The target was the SUF system NifU family Fe-S cluster assembly protein.

Target sequence: MNSIYQEIILEHYKNPHNFGTIKDPTKKTSAANPLCGDEIEIAILFKKNKVEEIKFKGRGCAISQASASILTDFVLGKVKDDLKKLDKDFMIKLLGIELGPNRIKCALLSLEALHKLIV

Starting antibody Fv: VH: QVQLVQSGAEVKETGESLNISCKVSGNSPRIIIISWVRQMPGNGLEWMGRILLSSSYTNYRPSFQGHVTISADKSTSTAYLQWRSLKASDTAMYYCARYERTYDGLEVTLRLTAIWGQGTMVTVSS VL: EIVMTQSPLTLPVTPGAPASISCRSSQSLVDFLGDNVLDWYLQKPGQSPQLLIYLASNRASGVPDRFSGSGSGTDFTLKISRVEAEDVGVYYCMQLLNNFDFGQGTRLEIK

Modelled complex:
């Protein structure tokens, strides 16, 4: 039997939230992990220092795609400055499953892309 | 506010089929997970299984596997608990309950069963 | 599956007196983050269960501070500092580490 966190991850992998593009984004960045071949692009629209809209596209393993879907759900509506506080421990807690070192890199790819948007 | 509204009480005979429902109403998170919980007369609470409404992925307690069917209709945000052939021992109160992902600032928790339906009483006579 | 054992099963209490309910699990409820994944519920007569305590020690919103939870690993306690008439009902512990398992319930009664 899968834990409830594993079931949520599988759902986000199969039916990703916020998947797609934004017509006129405030910023757009990408990140890639050559070790697992994962690629993530995040587009974001800021309005009054808050995340008005966020979309991602990419390819890769279930962990990298699901973490992007879950992260973009969380970030929607958040204040831009709060996004700077998100770190590795936040992502692990957000996913709710234990990951080995290589899988952690896949899980952090979307956060890496998001941090590039925040200058 | 999110509410779980269950279908009304049922009085049935042994051998009949039954489908009871749990409808999610109000503004809800994108992921909705519904559990079914049985309470036989004079007894405690017993988890039967859960379903993810969007994908219909199900997880059963082994003792209930094959005895009931849990299903969903994403378009109506409704979960179902179904019997092909009722037994007298199916007489019980049935609750649905929803998991809720909670954010406390930057802290994330998945809180189980914070929201419960009102219950559906099923009475099966021989 | 994780066996959850509550004691006592029936708890008569004088109004205003403290109450204590024990819950023990057949295995540790500590997850990889170090959280004790155990909830406490109250089912008042004729009502649906309501959440009192989550993650062993955190009060749910709207729950009076006379309710407190403690314990870790396999041994957990719910305490009510001063029992009131409205506290009558059945108290359940539930593990959430691996699916769900409820304790047998503890019926709190006013003497």
């Amino acid at each position: 039997m899968n834990s409830i966190y594993q079931e949520i991850i599988l759902e986000h992998y199969k039916n990703p939230h916020n998947f797609g593009t934004i017509k006129d984004p405030t910023k757009k960045t990408s990140a890639a992990n050559p070790l697992c071949g994962d690629e993530i692009e995040i587009a974001i629209l800021f309005k009054k220092n808050k995340v008005e809209e966020i979309k991602f596209k990419g390819r890769g393993c279930a962990i990298s795609q699901a973490s992007a879907s879950i992260l973009t759900d969380f970030v929607l509506g958040k204040v831009k400055d709060d996004l700077k506080k998100l770190d590795k421990d936040f992502m692990i807690k957000l996913l709710g499953i234990e990951l080995g070192p290589n899988r952690i890199k896949c899980a952090l790819l979307s956060l890496e892309a998001l941090h590039k948007l925040i200058v | 506010q999110v509410q779980l509204v269950q279908s009304g009480a049922e009085v049935k005979e042994t051998g009949e089929s039954l489908n009871i429902s749990c409808k999610v109403s109000g503004n809800s998170p994108r992921i909705i997970i519904i559990s079914w919980v049985r309470q036989m007369p004079g007894n405690g609470l017993e988890w039967m299984g859960r379903i993810l409404l969007s994908s219909s992925y199900t997880n059963y307690r082994p003792s209930f596997q094959g005895h009931v069917t849990i299903s969903a209709d994403k378009s109506t945000s409704t979960a179902y608990l179904q019997w092909r052939s009722l037994k007298a021992s199916d007489t019980a109160m049935y609750y649905c309950a929803r998991y809720e992902r909670t954010y406390d600032g930057l802290e994330v928790t998945l809180r189980l069963t914070a929201i419960w339906g009102q219950g559906t009483m099923v009475t099966v006579s021989s | 599956e994780i066996v959850m054992t509550q004691s006592p099963l029936t708890l008569p209490v004088t109004p205003g007196a403290p109450a204590s309910i024990s819950c023990r699990s057949s295995q540790s409820l500590v997850d990889f983050l170090g959280d004790n994944v155990l909830d406490w519920y109250l089912q008042k007569p004729g009502q649906s269960p309501q959440l009192l305590i989550y993650l062993a020690s955190n009060r749910a919103s709207g729950v009076p501070d006379r309710f407190s939870g403690s314990g870790s690993g396999t041994d957990f306690t719910l305490k009510i500092s001063r029992v009131e008439a409205e506290d009558v009902g059945v108290y359940y512990c539930m593990q959430l580490l691996n699916n769900f398992d409820f304790g047998q319930g503890t019926r709190l009664e006013i003497k």

All structures were modeled, and every statement about binding is a prediction drawn from those models rather than a measurement.

## Variant 1

The edit L:V37F left predicted binding essentially unchanged and was not kept (H: and L: mark the antibody's heavy and light chains, each numbered sequentially; target residues have no prefix). In CDR-L1, L:Val37 had no stable contact with the target, whereas the larger phenylalanine reached Tyr5. H:Ile31 also gained Ile8, but both it and H:Arg30 lost His17, and the salt bridge from H:Arg30 to Asp73 disappeared. These gains and losses may have offset each other.

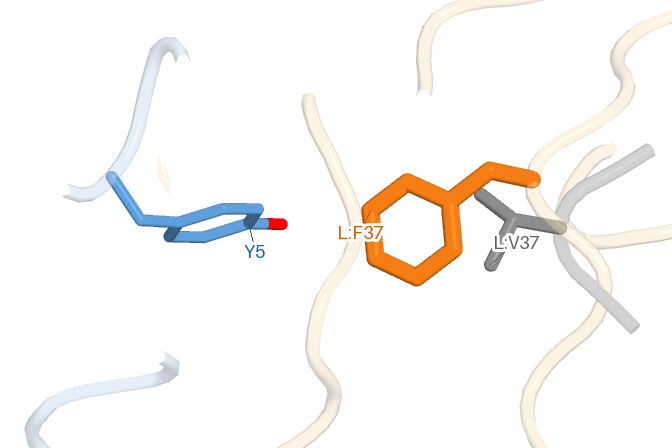
L:V37F beside Tyr5, with the old side chain in gray, the new one in orange and the target in blue. Each close-up shows one of several predicted models, with close polar atoms joined by dashes; the discussion ignores those that don't recur across predictions.

## Variant 2

H:L106Y, in CDR-H3, was predicted to be harmless but brought no gain, so leucine stayed. H:Leu106 had rested against Phe74 and Lys85; tyrosine instead met Lys78 and Asp82, hydrogen-bonding to the latter. The position appeared able to trade one set of partners for another of similar value.

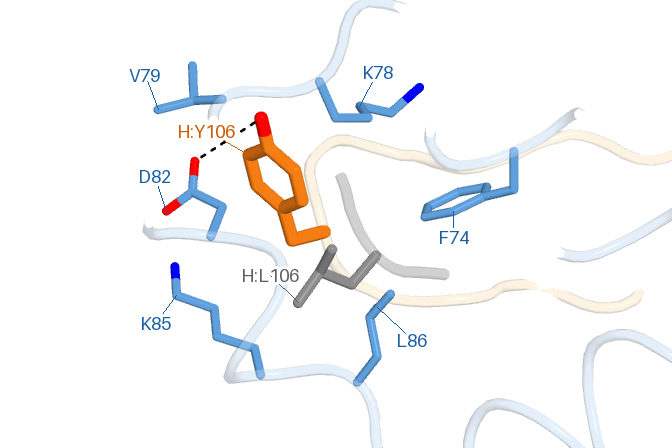
H:L106Y among target residues including Phe74, Lys78, Asp82 and Lys85.

## Variant 3

With L:F32N, predicted binding was weaker, and the edit was discarded. The ring of L:Phe32 in CDR-L1 had covered Ile92 and the loop residues Gly96, Ile97 and Glu98, of which asparagine retained only Glu98. Elsewhere, L:Phe100 gained Ile4, and H:Arg50 lost a hydrogen bond to the Asn2 backbone. A small polar amide was probably a poor substitute for a broad hydrophobic face on this largely nonpolar patch.

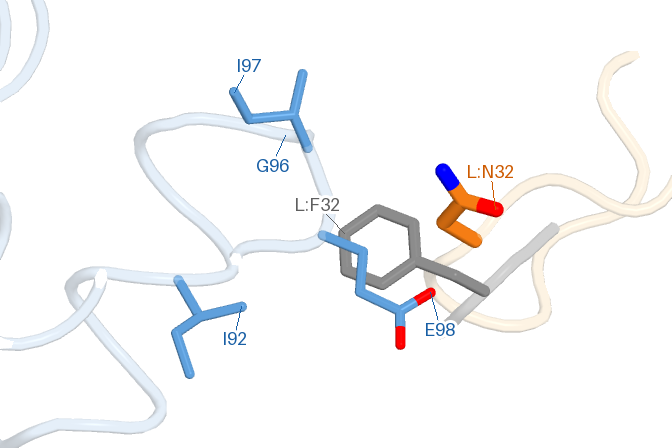
L:F32N with Ile92, Gly96, Ile97 and Glu98.

## Variant 4

The predicted effect of H:Y103G was neutral, and the working design stood. Removing this CDR-H3 side chain ended its contact with Phe74. H:Leu52 also lost Glu7, and the hydrogen bonds from H:Ser55 to Glu11 and from H:Tyr57 to Asn2 were gone. The contacts did not explain why these losses cost so little.

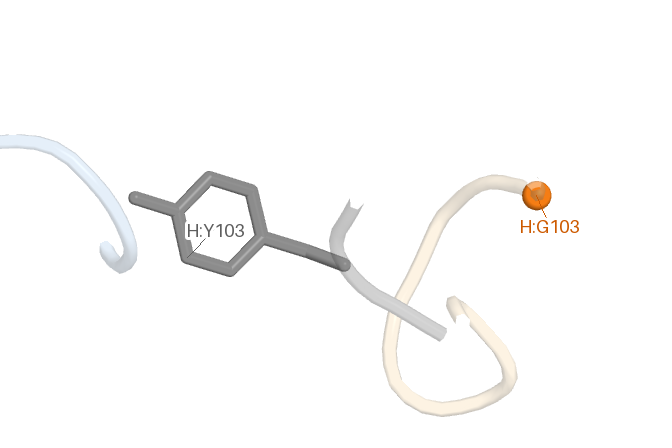
H:Y103G, with the old binder overlaid on the new pose and no target residue near enough to draw.

## Variant 5

H:R101T made no appreciable difference to predicted binding and was set aside. H:Arg101 in CDR-H3 had leaned on Ile8, while the shorter threonine only grazed Tyr5. The bond between H:Tyr57 and Asn2 was again lost. In this background, neither that bond nor the arginine's reach seemed essential.

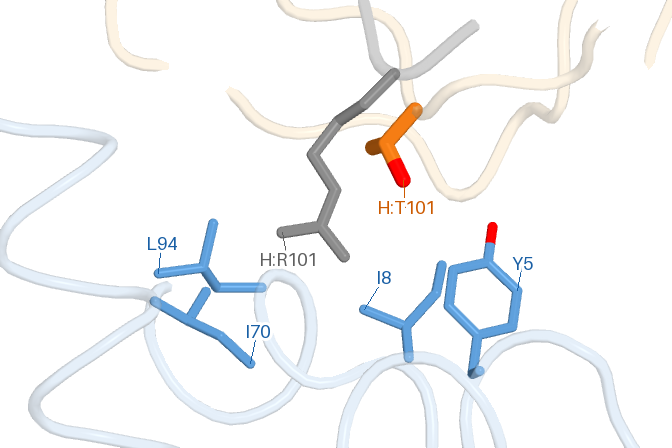
H:R101T with Tyr5, Ile8, Ile70 and Leu94.

## Variant 6

Together, H:L52R and H:L106Q were predicted to weaken binding greatly, and neither was kept. In CDR-H2, H:Leu52 had lain against Glu7 and Glu11; arginine met Leu10 and Glu11 but formed no salt bridge, despite the acidic surroundings. H:Gln106 lost the leucine's contacts with Phe74 and Lys85 and found no stable replacement.

The hydrogen bonds from H:Ser55 to Glu11 and from H:Tyr57 to Asn2 also disappeared, H:Ile33 gained Glu7, and Leu94 passed from H:Val108 to H:Leu110. Making two hydrophobic contact residues polar plausibly loosened the fit, although the share of each edit could not be separated.

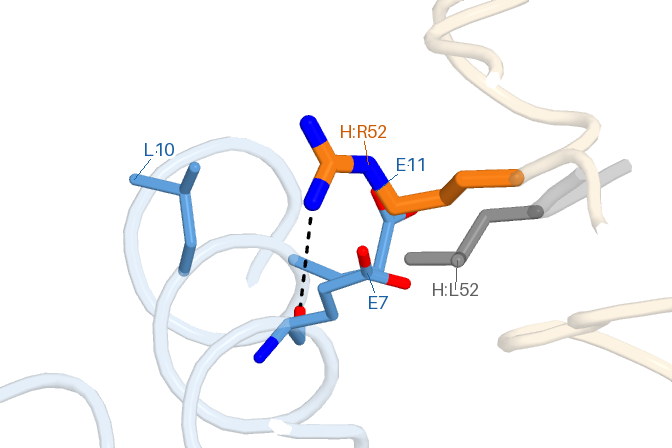
H:L52R with Glu7, Leu10 and Glu11.

## Variant 7

L:F32P was computed to be unfavorable, so phenylalanine remained. Proline kept Ile97 and Glu98 but no longer reached Ile92 or Gly96. Both a polar and a compact nonpolar replacement had now given up these same partners, suggesting that the site needed the breadth of the aromatic ring.

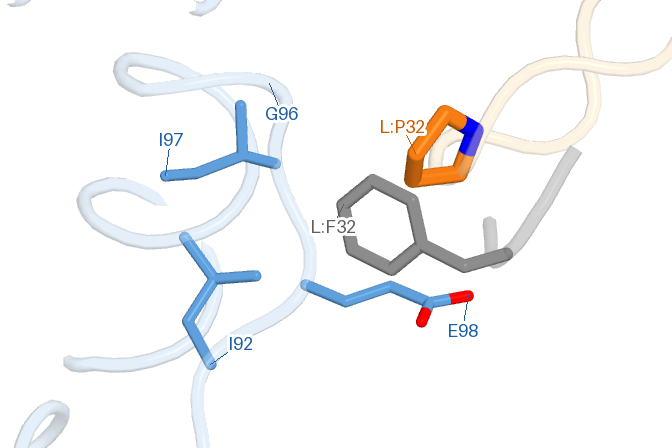
L:F32P with Ile92, Gly96, Ile97 and Glu98.

## Variant 8

H:L52F was predicted to strengthen binding and entered the working design. Phenylalanine preserved the leucine's contacts with Glu7 and Glu11 and added Ile8, on the same face of the target helix. H:Tyr57 switched its hydrogen bond from Asn2 to Glu7, and H:Arg30 lost His17. The ring probably covered more of the nonpolar surface formed by the isoleucine and the glutamates' methylene groups, which would explain how an acidic helix could favor an uncharged side chain.

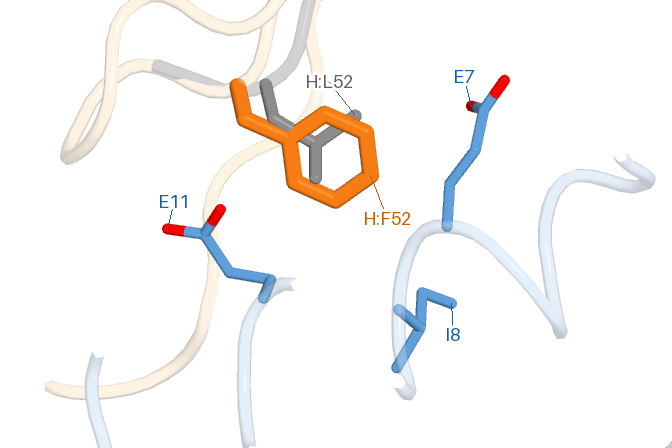
H:L52F with Glu7, Ile8 and Glu11.

## Variant 9

Added to the design carrying H:L52F, H:T102D was computed to be neutral and was not retained. Neither threonine nor aspartate engaged the target steadily from this CDR-H3 position, consistent with the new charge having little influence.

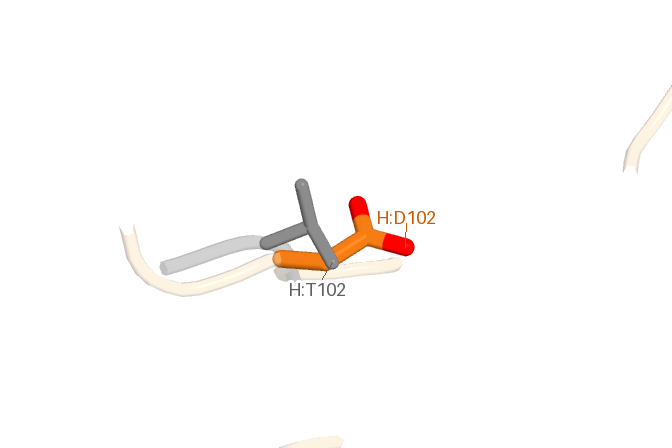
H:T102D, with no target residue close enough to be shown.

## Variant 10

H:S55P had a negative predicted effect and was dropped. The hydrogen bond from H:Ser55 in CDR-H2 to Glu11 was lost, and proline made no lasting contact. Because that bond had vanished without evident cost in variant 4, proline's restriction of the loop backbone may also have contributed.

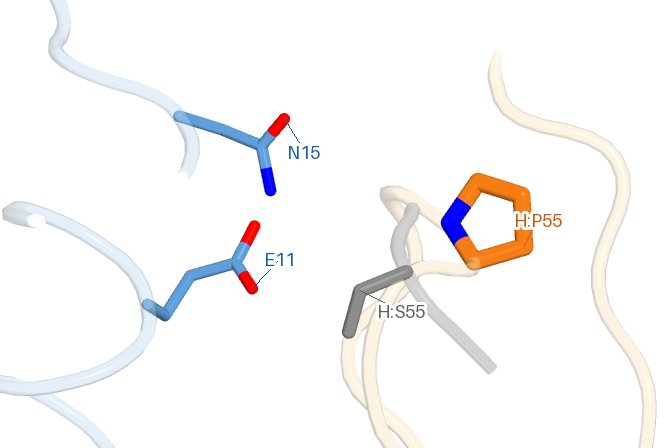
H:S55P with Glu11 and Asn15.

## Variant 11

The pair H:V108I and H:L112R left predicted binding about level, and the working design was unchanged. H:Ile108 touched Phe90, Lys93 and Leu94, just as valine had. Further along CDR-H3, H:Leu112 had sat against Ile4 and Tyr5, whereas arginine merely brushed Tyr5. Either both edits mattered little or the bulkier isoleucine compensated for that loss.

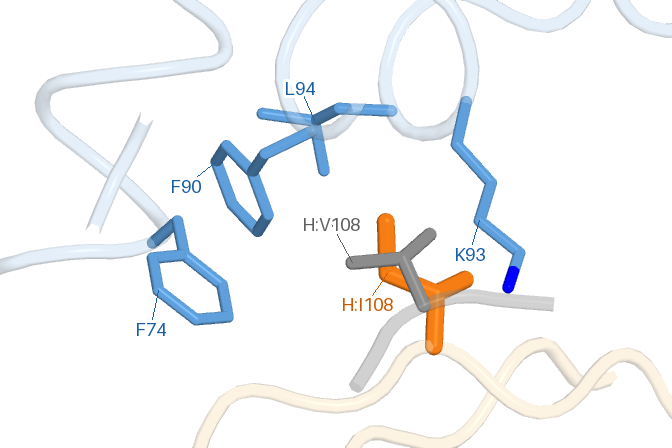
H:V108I with Phe74, Phe90, Lys93 and Leu94.

## Variant 12

Combining H:S54N with H:R101S was predicted to be harmful, and both were discarded. H:Ser54 had hydrogen-bonded to Glu11, which asparagine only skimmed. In the working design, H:Arg101 now lay along Tyr5 and Leu94 and hydrogen-bonded to the backbone of Lys93 and Leu94; the much shorter serine kept none of this. H:Tyr57 also lost its bond to Glu7, and H:Val108 lost Lys93.

The arginine's expanded role might explain the contrast with variant 5, but the accompanying H:S54N prevented a firm assignment.

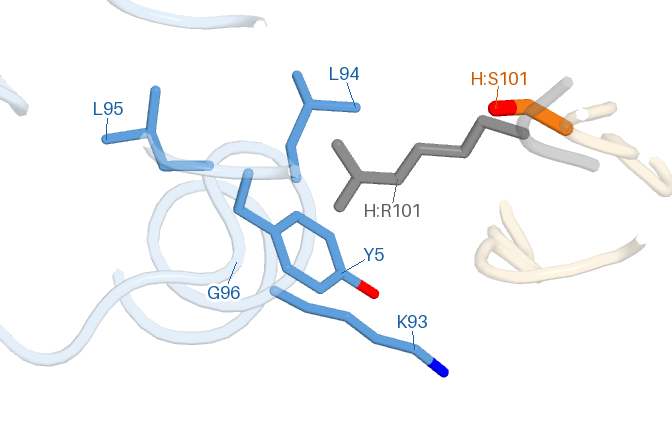
H:R101S with Tyr5, Lys93, Leu94, Leu95 and Gly96.

## Variant 13

With H:Y103F and L:D31N, predicted binding was stronger, and both edits were carried forward. H:Phe103 contacted Phe74 and Leu94, as tyrosine had in the working design, and neither L:Asp31 nor L:Asn31 had a stable target partner. The contacts therefore did not explain the gain. Removing a hydroxyl beside hydrophobic residues may have helped, as may removing a negative charge from a loop that faced Glu98, but neither edit was tested alone.

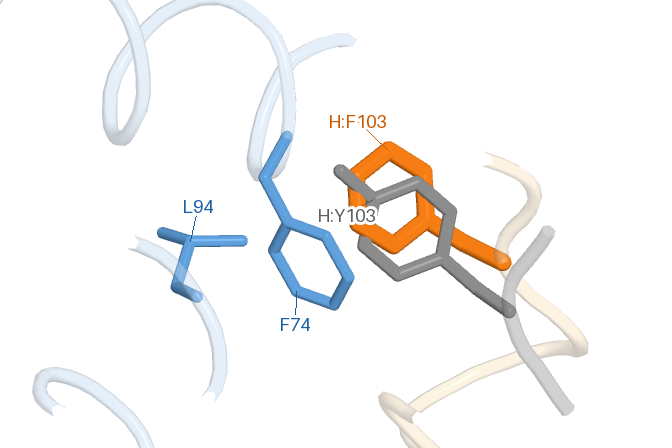
H:Y103F with Phe74 and Leu94.

## Variant 14

H:V108A was predicted to be harmless, though without benefit, and was not adopted. Valine had by now spanned Phe74, Phe90, Lys93 and Leu94, while alanine held only Phe90 and Lys93. Together with variant 11, this suggested that the position accepted aliphatic side chains of several sizes.

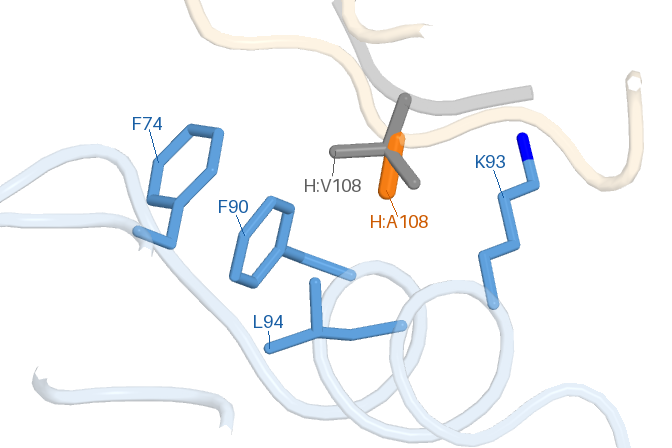
H:V108A with Phe74, Phe90, Lys93 and Leu94.

## Variant 15

L:V37F, repeated on the design containing H:L52F, H:Y103F and L:D31N, was computed to be favorable and was kept. As in variant 1, phenylalanine reached Tyr5 where valine had made no stable contact. This time nothing was lost elsewhere, which may have let the contact between the aromatic rings yield a net gain. The predicted value of the edit thus depended on the surrounding sequence.

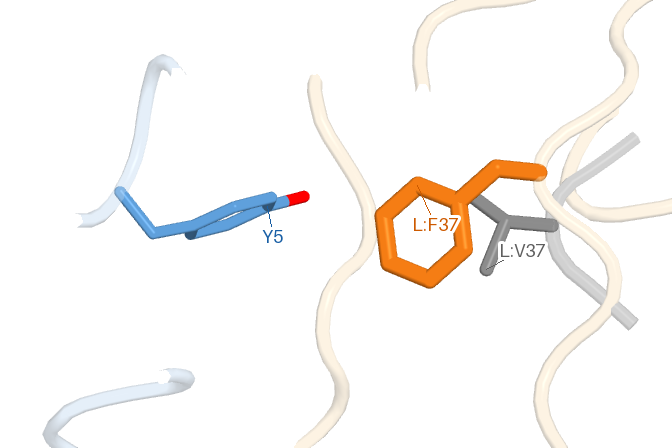
L:V37F next to Tyr5.

## Variant 16

L:N98G, in CDR-L3, had a neutral predicted effect and was not carried forward. Asparagine had rested on Met1, whereas glycine made only glancing contact with Met1, Asn2 and Ser3. A close fit to the target's N-terminal tip appeared to matter little.

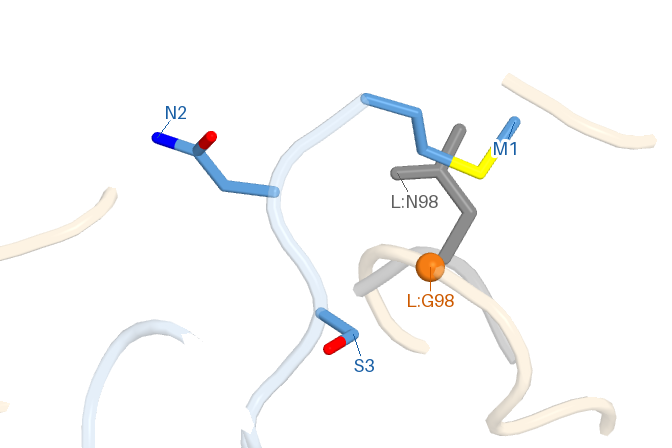
L:N98G with Met1, Asn2 and Ser3.

## Resulting design

The best design combined H:L52F, H:Y103F, L:D31N and L:V37F. Its predicted binding was far stronger than that of the starting antibody, and its interface was modeled with confidence.

Final sequence: VH: QVQLVQSGAEVKETGESLNISCKVSGNSPRIIIISWVRQMPGNGLEWMGRIFLSSSYTNYRPSFQGHVTISADKSTSTAYLQWRSLKASDTAMYYCARYERTFDGLEVTLRLTAIWGQGTMVTVSS VL: EIVMTQSPLTLPVTPGAPASISCRSSQSLVNFLGDNFLDWYLQKPGQSPQLLIYLASNRASGVPDRFSGSGSGTDFTLKISRVEAEDVGVYYCMQLLNNFDFGQGTRLEIK

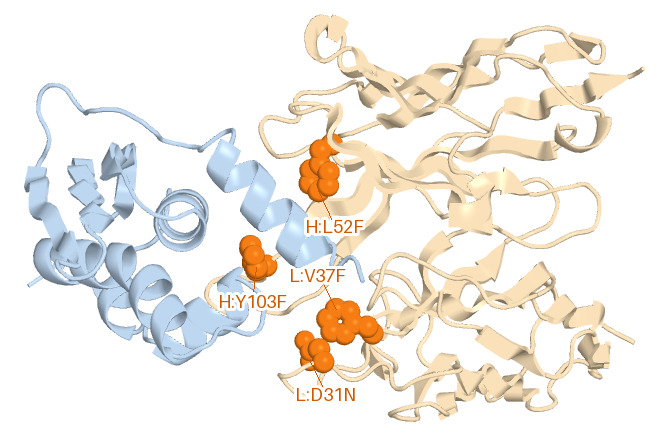
The whole final complex, with the target in pale blue, the binder in pale orange and side chains that differ from the start as orange spheres.

## What the predictions favored

Along the target's N-terminal helix, the predictions favored aromatic rings supported by polar contacts. H:Phe52 covered Glu7, Ile8 and Glu11, and L:Phe37 met Tyr5, although the latter helped only in the later background. H:Ile31, H:Ile33, H:Leu110 and H:Leu112 supplied further nonpolar surface. Glu7 formed a salt bridge with H:Arg50 and hydrogen bonds with H:Tyr57 and H:Asn59, none of which was edited, while H:Ser55 bonded to Glu11.

A second surface, comprising Phe74 and the stretch from Phe90 to Glu98, appeared to suit hydrophobic side chains. The clearest preference was for a broad ring at L:Phe32, reaching from Ile92 to Glu98. H:Phe103, H:Leu106 and H:Val108 gathered around Phe74, though each tolerated a change in size, and the long H:Arg101 linked Tyr5 to the Leu94 backbone.

The predictions argued against smaller replacements for L:Phe32 and against proline in place of H:Ser55. They also disfavored H:L52R with H:L106Q, and H:S54N with H:R101S, each tested only as a pair. Overall, they favored a binder that covered both surfaces with aromatic and aliphatic side chains while keeping polar partners for Glu7 and Glu11.